# Changing a nanobody against a Roadblock/LAMTOR2 domain protein

The binder covers a patch of helix, neighbouring strands and loops on an archaeal Roadblock/LAMTOR2 domain-containing protein. This surface mixes charged side chains, hydrophobic ones and exposed backbone.

Target sequence: MSFHRFEPVMEKRLIDDLLALEGVICASLISPDGFAIESSGAKNDLSSMVNLFDLRPQNSMLTTVGENGTLIGIKLDSNHVIAVRCQVSCNLGLIRIELKKVAKSMYSIL

Starting binder, a nanobody of 113 residues: DVQLQASGGGSVQAGGSLRLSCVASQNNVFSYLAGWYRQVPGSQRERVALILEDRTMYAGSVEGRFTISRDNAKNSIYLQMNNLKPEDSAVYYCRAVYDNEYWGQGTQVTVSS

The two are predicted to dock like this:
């Protein structure tokens, strides 16, 4: 029987689940050091979210809106970050809810 | 410009079958995440079936009746819909995420009792 060696597979699946949300074009799990551990979707570097959390250390969730879409990130108690980029016209409320669910699941397996 | 063209919708009696097709205008568009979503007027669009590199996912209401498949040589995905029910009536949209997000124009499925 396999032990916890499936954890990287579980992390990838959680990140892939974010891509199932309408409007999400990429998603990443980012280490506290700013390196992408798991990524799905379009090739976008979401690791800059770590810098934003450094500027706002009181926040566990940040949203930035730009011409190339919206970045949404959540920082876990482990200091990992889960981030997505979505289309400018996306359902932010749904994405934030699902991101919080994925973050809880991710923390339990990190 | 990448375009997705959905087809295969129509009218069928309950218990019947339909096969939806979605063709992409460029290669590799369906190579990562592709899927089918559906929408009834006045409701939010809902996920029906997804295909990724190494797994498929289905809404509970369609599991066992619908099958998603992918043919990369034809730049196409399909949705085989068996044992159709009136509640399956909707506009079905194909979606792909590769380098961006792409949507088809939709194809109407109507299931009469």
């Amino acid at each position: 029987m396999s032990f916890h060696r499936f954890e990287p597979v579980m992390e990838k699946r959680l990140i892939d689940d974010l891509l199932a949300l309408e409007g999400v074009i990429c998603a990443s799990l980012i280490s506290p050091d700013g390196f992408a551990i798991e990524s799905s979707g379009a090739k976008n570097d979401l690791s800059s979210m770590v810098n934003l959390f450094d500027l706002r250390p009181q926040n566990s969730m940040l949203t930035t809106v730009g011409e190339n879409g919206t970045l949404i990130g959540i920082k876990l108690d482990s200091n990992h970050v889960i981030a997505v980029r979505c289309q400018v016209s996306c359902n932010l409320g749904l994405i934030r809810i699902e991101l919080k669910k994925v973050a809880k699941s991710m923390y339990s397996i990190l | 410009d990448v375009q997705l063209q959905a087809s295969g919708g129509g009218s069928v009696q309950a218990g019947g079958s339909l096969r939806l097709s979605c063709v992409a205008s460029q290669n590799n568009v369906f190579s990562y995440l592709a899927g089918w979503y559906r929408q009834v007027p006045g409701s939010q669009r809902e996920r029906v079936a997804l295909i990724l590199e190494d797994r498929t996912m289905y809404a509970g209401s369609v599991e066992g009746r619908f099958t998603i498949s992918r043919d990369n040589a034809k730049n196409s995905i399909y949705l085989q819909m068996n044992n159709l029910k009136p509640e399956d009536s909707a506009v079905y949209y194909c979606r792909a995420v590769y380098d961006n997000e792409y949507w088809g124009q939709g194809t109407q499925v109507t299931v009469s009792s």

Residues are numbered sequentially along each chain, not by an antibody scheme. Each step makes one change to the best design so far. All structures and binding effects here are computed, not measured in a laboratory.

## 1. V97Y

Does V97Y improve predicted binding to the target?

Prediction: No, it is a large regression. In the binder's CDR3 loop, V97 rests against the target's hydrophobic L19 and I25. With tyrosine, no reliable binding arrangement emerges, suggesting that a spot suited to compact valine cannot take a large ring.

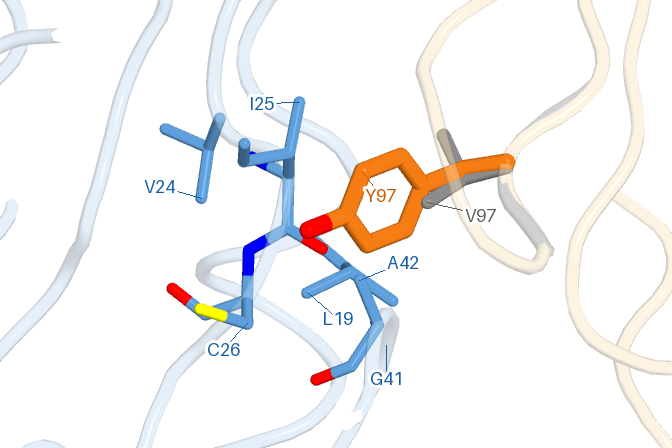
V97Y laid onto the earlier design's pose, with the old side chain gray, the new one orange, and target residues including L19 and I25 blue. These views use one predicted model apiece and draw its polar contacts as dashes; a bond that most other predictions lack is treated as absent in the text.

## 2. L33M

Does L33M undermine what the best design so far does well?

Prediction: Yes, it sets the design back. The binder's L33, in CDR1, lies against target L19, and so does methionine. The contacts do not explain the loss, though a longer, more flexible chain may be harder to accommodate.

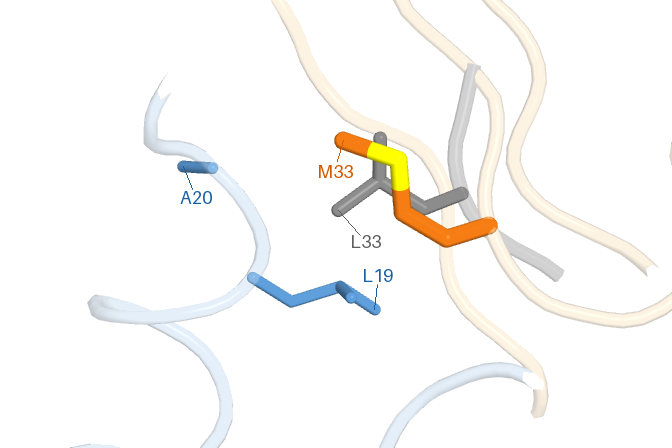
L33M beside target L19 and A20.

## 3. M57Y

Is M57Y harmful or helpful?

Prediction: Very harmful, apparently. The binder's M57, in CDR2, only grazes target D17, yet the tyrosine variant cannot be placed on the target with confidence. A rigid aromatic ring may fit poorly beside this charged stretch of helix.

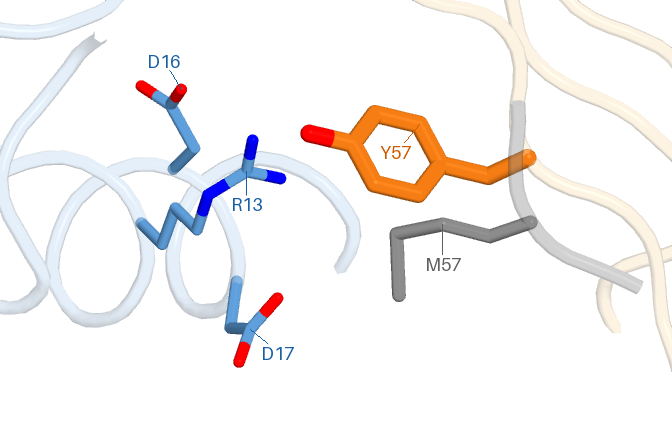
M57Y near target R13, D16 and D17.

## 4. N100H

With N100H, would modelled binding suffer?

Prediction: No, it would hold about steady. The binder's N100, in CDR3, hydrogen-bonds to target Q87, whereas histidine merely brushes target I25. Elsewhere, binder Y32 gains a hydrogen bond to the backbone of target G41, and binder L52 meets target L19, which may offset the loss. Asparagine is retained.

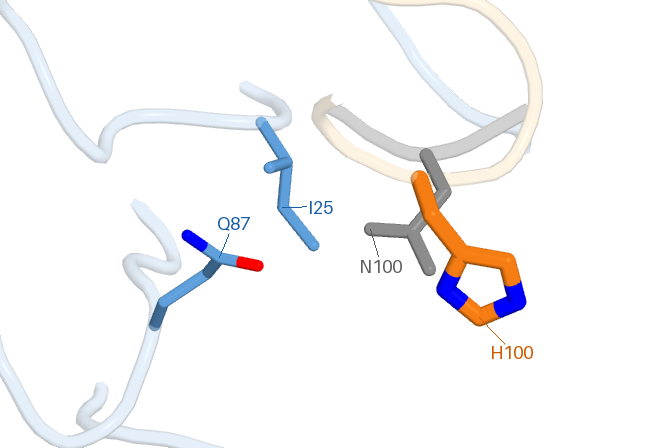
N100H with target I25 and Q87.

## 5. Y98N

Could Y98N boost the binder's predicted affinity?

Prediction: No, it likely reduces it sharply. The binder's Y98, in CDR3, forms a backbone-to-backbone hydrogen bond with target A42. Asparagine could in principle do the same, yet the variant finds no convincing fit. The tyrosine side chain may help hold the loop in shape.

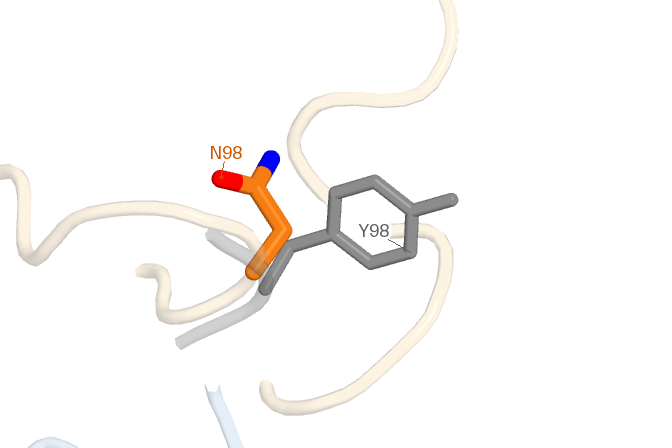
Y98N, with no target residue close enough to be drawn.

## 6. L52H

Does L52H make this a better or a worse binder in the model?

Prediction: A much worse binder. In CDR2, binder L52 leans on target D16, and with histidine the complex becomes uncertain. A polar ring might seem a good partner for aspartate, but leucine's shape and nonpolar surface probably matter more.

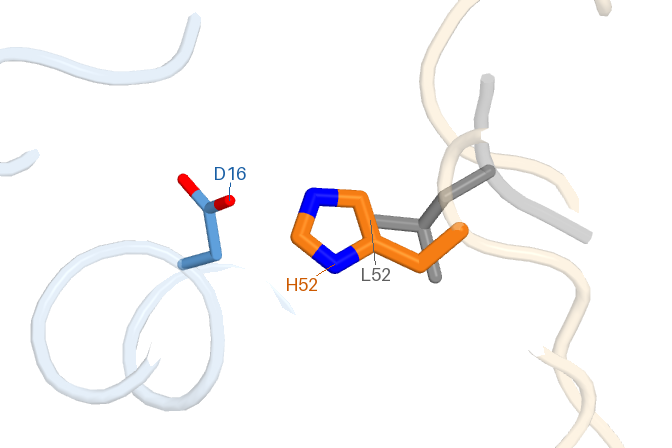
L52H next to target D16.

## 7. R55E

Does R55E represent an improvement in computed binding?

Prediction: No, a severe regression. The binder's R55, in CDR2, forms a salt bridge with target D17 and lies along target R13 despite their shared positive charge. Glutamate gives no dependable bound structure. It could complement that arginine, but presumably forfeits the bridge and repels the target's aspartates.

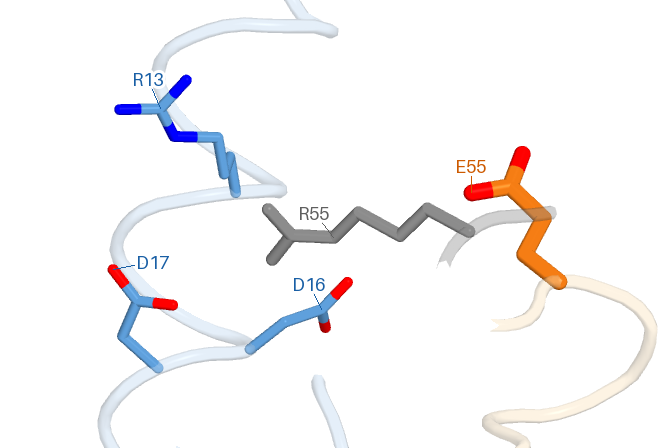
R55E among target R13, D16 and D17.

## 8. R55S

Does R55S undercut the strengths of the best design so far?

Prediction: Yes, badly. With serine at this CDR2 position, the binder's placement is again in doubt. Serine is uncharged, so repulsion cannot explain both results. It is probably too short to replace arginine's packing against target R13 or its reach to D17.

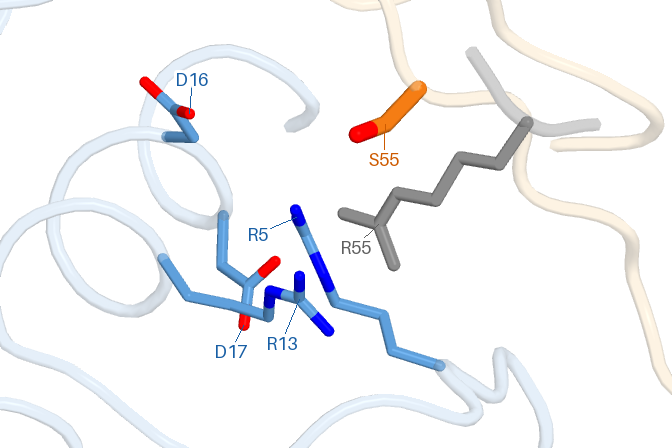
R55S with target R5, R13, D16 and D17.

## 9. E101D

Is E101D harmful or helpful?

Prediction: Strongly harmful, it appears. The binder's E101, in CDR3, sits against target G23 and hydrogen-bonds to its backbone. Aspartate keeps the charge but yields no trustworthy complex. It is one carbon shorter, which suggests that reach and geometry matter here.

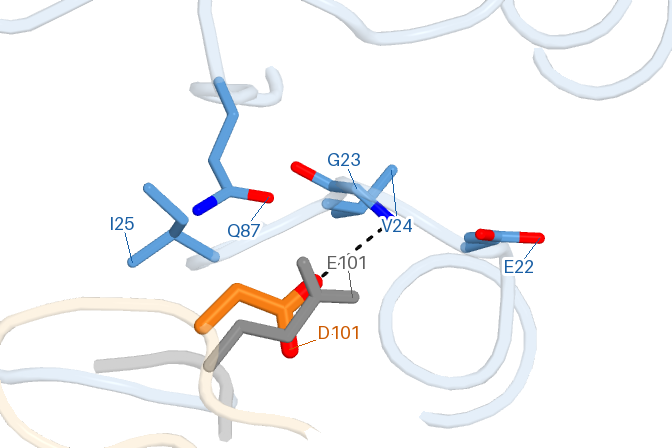
E101D near target E22, G23, V24 and Q87.

## 10. R55W

If R55W were made, would predicted binding suffer?

Prediction: Yes, it would. Tryptophan in CDR2 keeps contact with target R13 and reaches P8, while binder R47 settles against target A20. The salt bridge to target D17 is gone, however, and the added packing seems not to compensate.

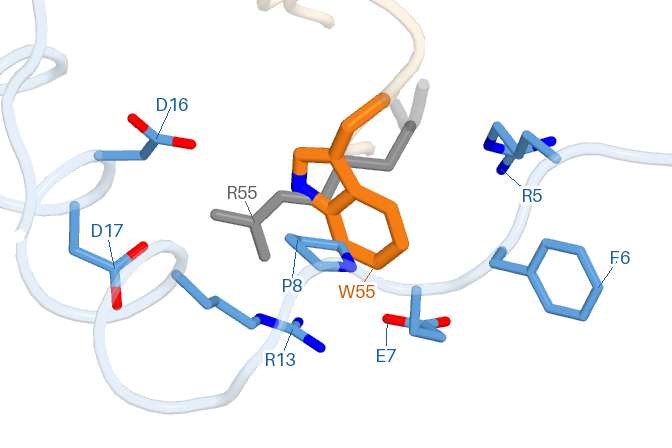
R55W with target residues including P8, R13 and D17.

## 11. R55Y

Could R55Y raise the expected affinity?

Prediction: No, it likely stays about level. Like tryptophan, tyrosine lies against target P8 and R13, but it also hydrogen-bonds to D16. Together, the variants suggest that this CDR2 position needs both packing and a polar link to one of the helix's aspartates. Arginine stays, so the starting sequence is still the best design so far.

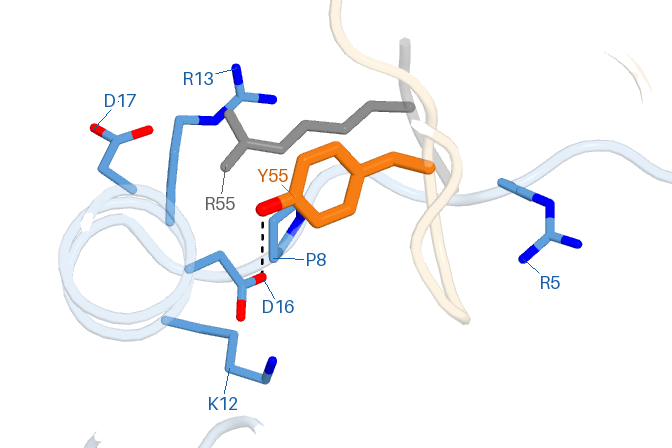
R55Y with target residues including P8, R13 and D16.

## 12. L33A

Does L33A turn this into a better or a worse predicted binder?

Prediction: A better binder. Alanine in CDR1 only skims target L19, where leucine packs against it, but contacts appear elsewhere. Binder R47 meets target A20, binder M57 closes on target D17, and binder E101 gains a backbone hydrogen bond to target Q87. A small side chain may let the surfaces settle together, which also fits methionine's poorer showing. L33A is carried forward.

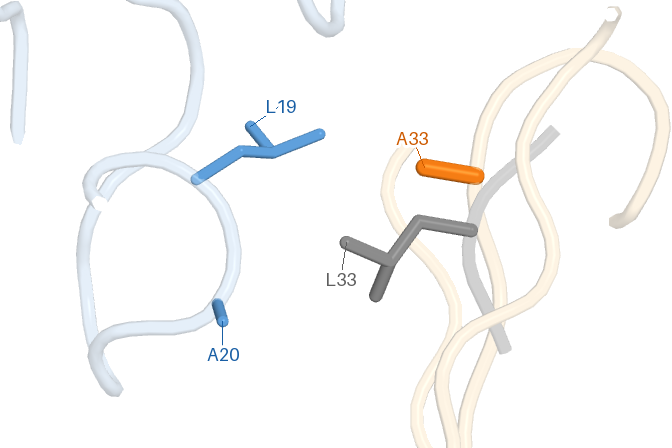
L33A beside target L19 and A20.

## 13. L50I

Is L50I an improvement in modelled binding?

Prediction: No, a major regression. The binder's L50, in CDR2, rests on target A20, and the isoleucine variant has no well-defined position on the target. The two side chains are equal in size, so isoleucine's branching next to the backbone is the likely problem.

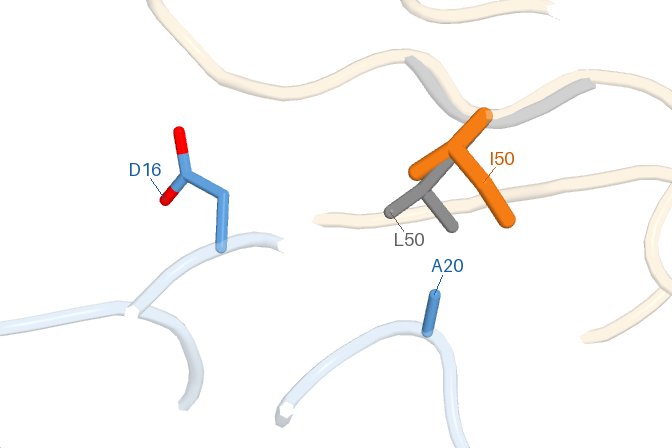
L50I laid onto the earlier design's pose, with target D16 and A20.

## 14. M57R

Does M57R undermine what the best design so far achieves?

Prediction: No, it builds on it. In CDR2, methionine now lies against target D16 and D17. Arginine forms a salt bridge with D16 and packs against both it and the like-charged target R13. Binder R55 also shifts, trading the nearby charge of target R13 for that of K12 and hydrogen-bonding to the backbone of target S39. A flexible, positive chain seems to suit these aspartates in a way the earlier tyrosine does not. M57R is kept alongside L33A.

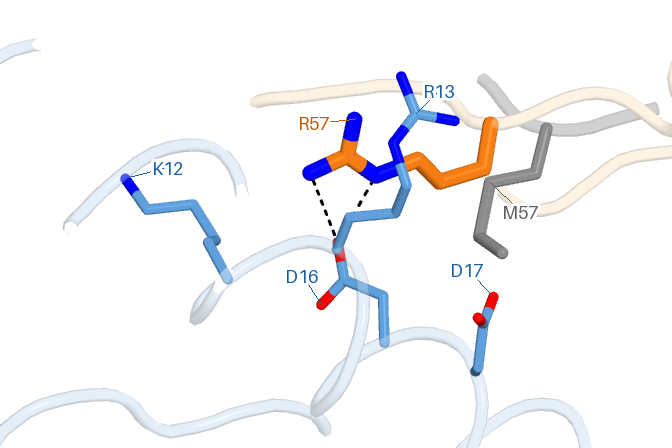
M57R among target K12, R13, D16 and D17.

## 15. E53R

Is E53R harmful or helpful?

Prediction: Helpful, apparently. The binder's E53, in CDR2, makes only glancing contact with target K43. Arginine forms a salt bridge with target D16 and a hydrogen bond to the backbone of S39, despite the positive K12 nearby. Binder R55 gives up contacts with target K12 and D16, while binder Y32 gains packing against target S40 and G41, and binder A33 against target L19. Reversing the charge near the target's aspartates plausibly drives the gain. E53R is carried forward too.

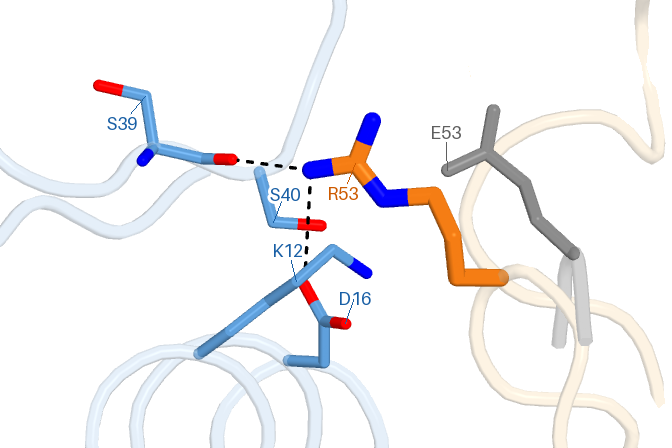
E53R, with the old binder laid onto the new pose, near target K12, D16, S39 and S40.

## 16. L52S

With L52S, would computed binding suffer?

Prediction: Yes, greatly. In CDR2, binder L52 now nestles against target D17 and A20. Serine scarcely reaches target D16, and binder R55 loses a hydrogen bond to the backbone of target R13. As with histidine, a polar replacement seems unable to reproduce leucine's packing. Leucine stays.

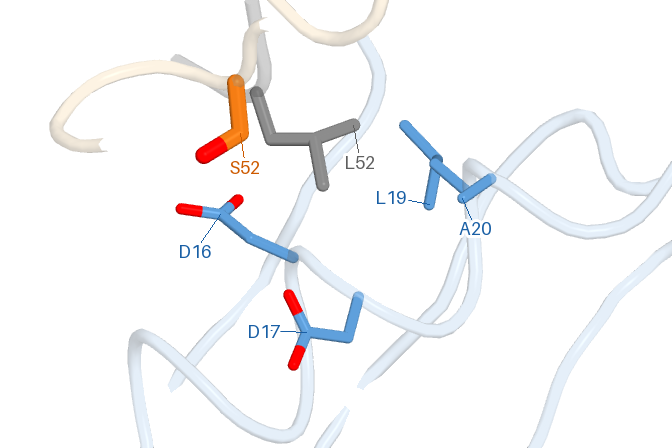
L52S with target D16, D17, L19 and A20.

## What does this target want from a binder?

The best design overall combines L33A, E53R and M57R, and is predicted to bind far better than the start, with a confidently modelled interface.

Final sequence: DVQLQASGGGSVQAGGSLRLSCVASQNNVFSYAAGWYRQVPGSQRERVALILRDRTRYAGSVEGRFTISRDNAKNSIYLQMNNLKPEDSAVYYCRAVYDNEYWGQGTQVTVSS

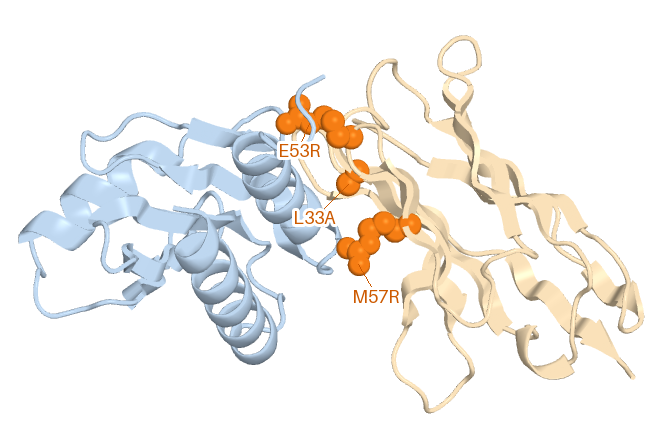
The whole final complex, with the target pale blue, the binder pale orange and the side chains changed by L33A, E53R and M57R as orange spheres.

The predictions favor long, positive side chains in CDR2 facing the helix's aspartates. In the final model, binder R53 pairs with target D16, and binder R55 and R57 with target D17, despite the target's nearby K12 and R13. Tyrosine is a comparable option at position 55 in the starting design.

Around target L19, A20 and I25, they favor nonpolar binder residues of particular shapes: small alanine at 33, leucines at 50 and 52, and compact valine at 97.

Hydrogen bonds to the target's backbone also carry the modelled interface. Binder Y37 reaches target A20, binder R95 reaches target L19, L21 and V24, binder Y98 pairs with target A42, and binder E101 with target G23. The binder's framework R45 and W103 engage target E22. Of these binder positions, only 98 and 101 are tested here.

In the binder, the predictions argue against methionine at 33, tyrosine at 57 or 97, isoleucine at 50, polar residues at 52, and glutamate, serine or tryptophan at 55. They also disfavor shortening Y98 or E101: keeping the same backbone or the same charge need not preserve the fit.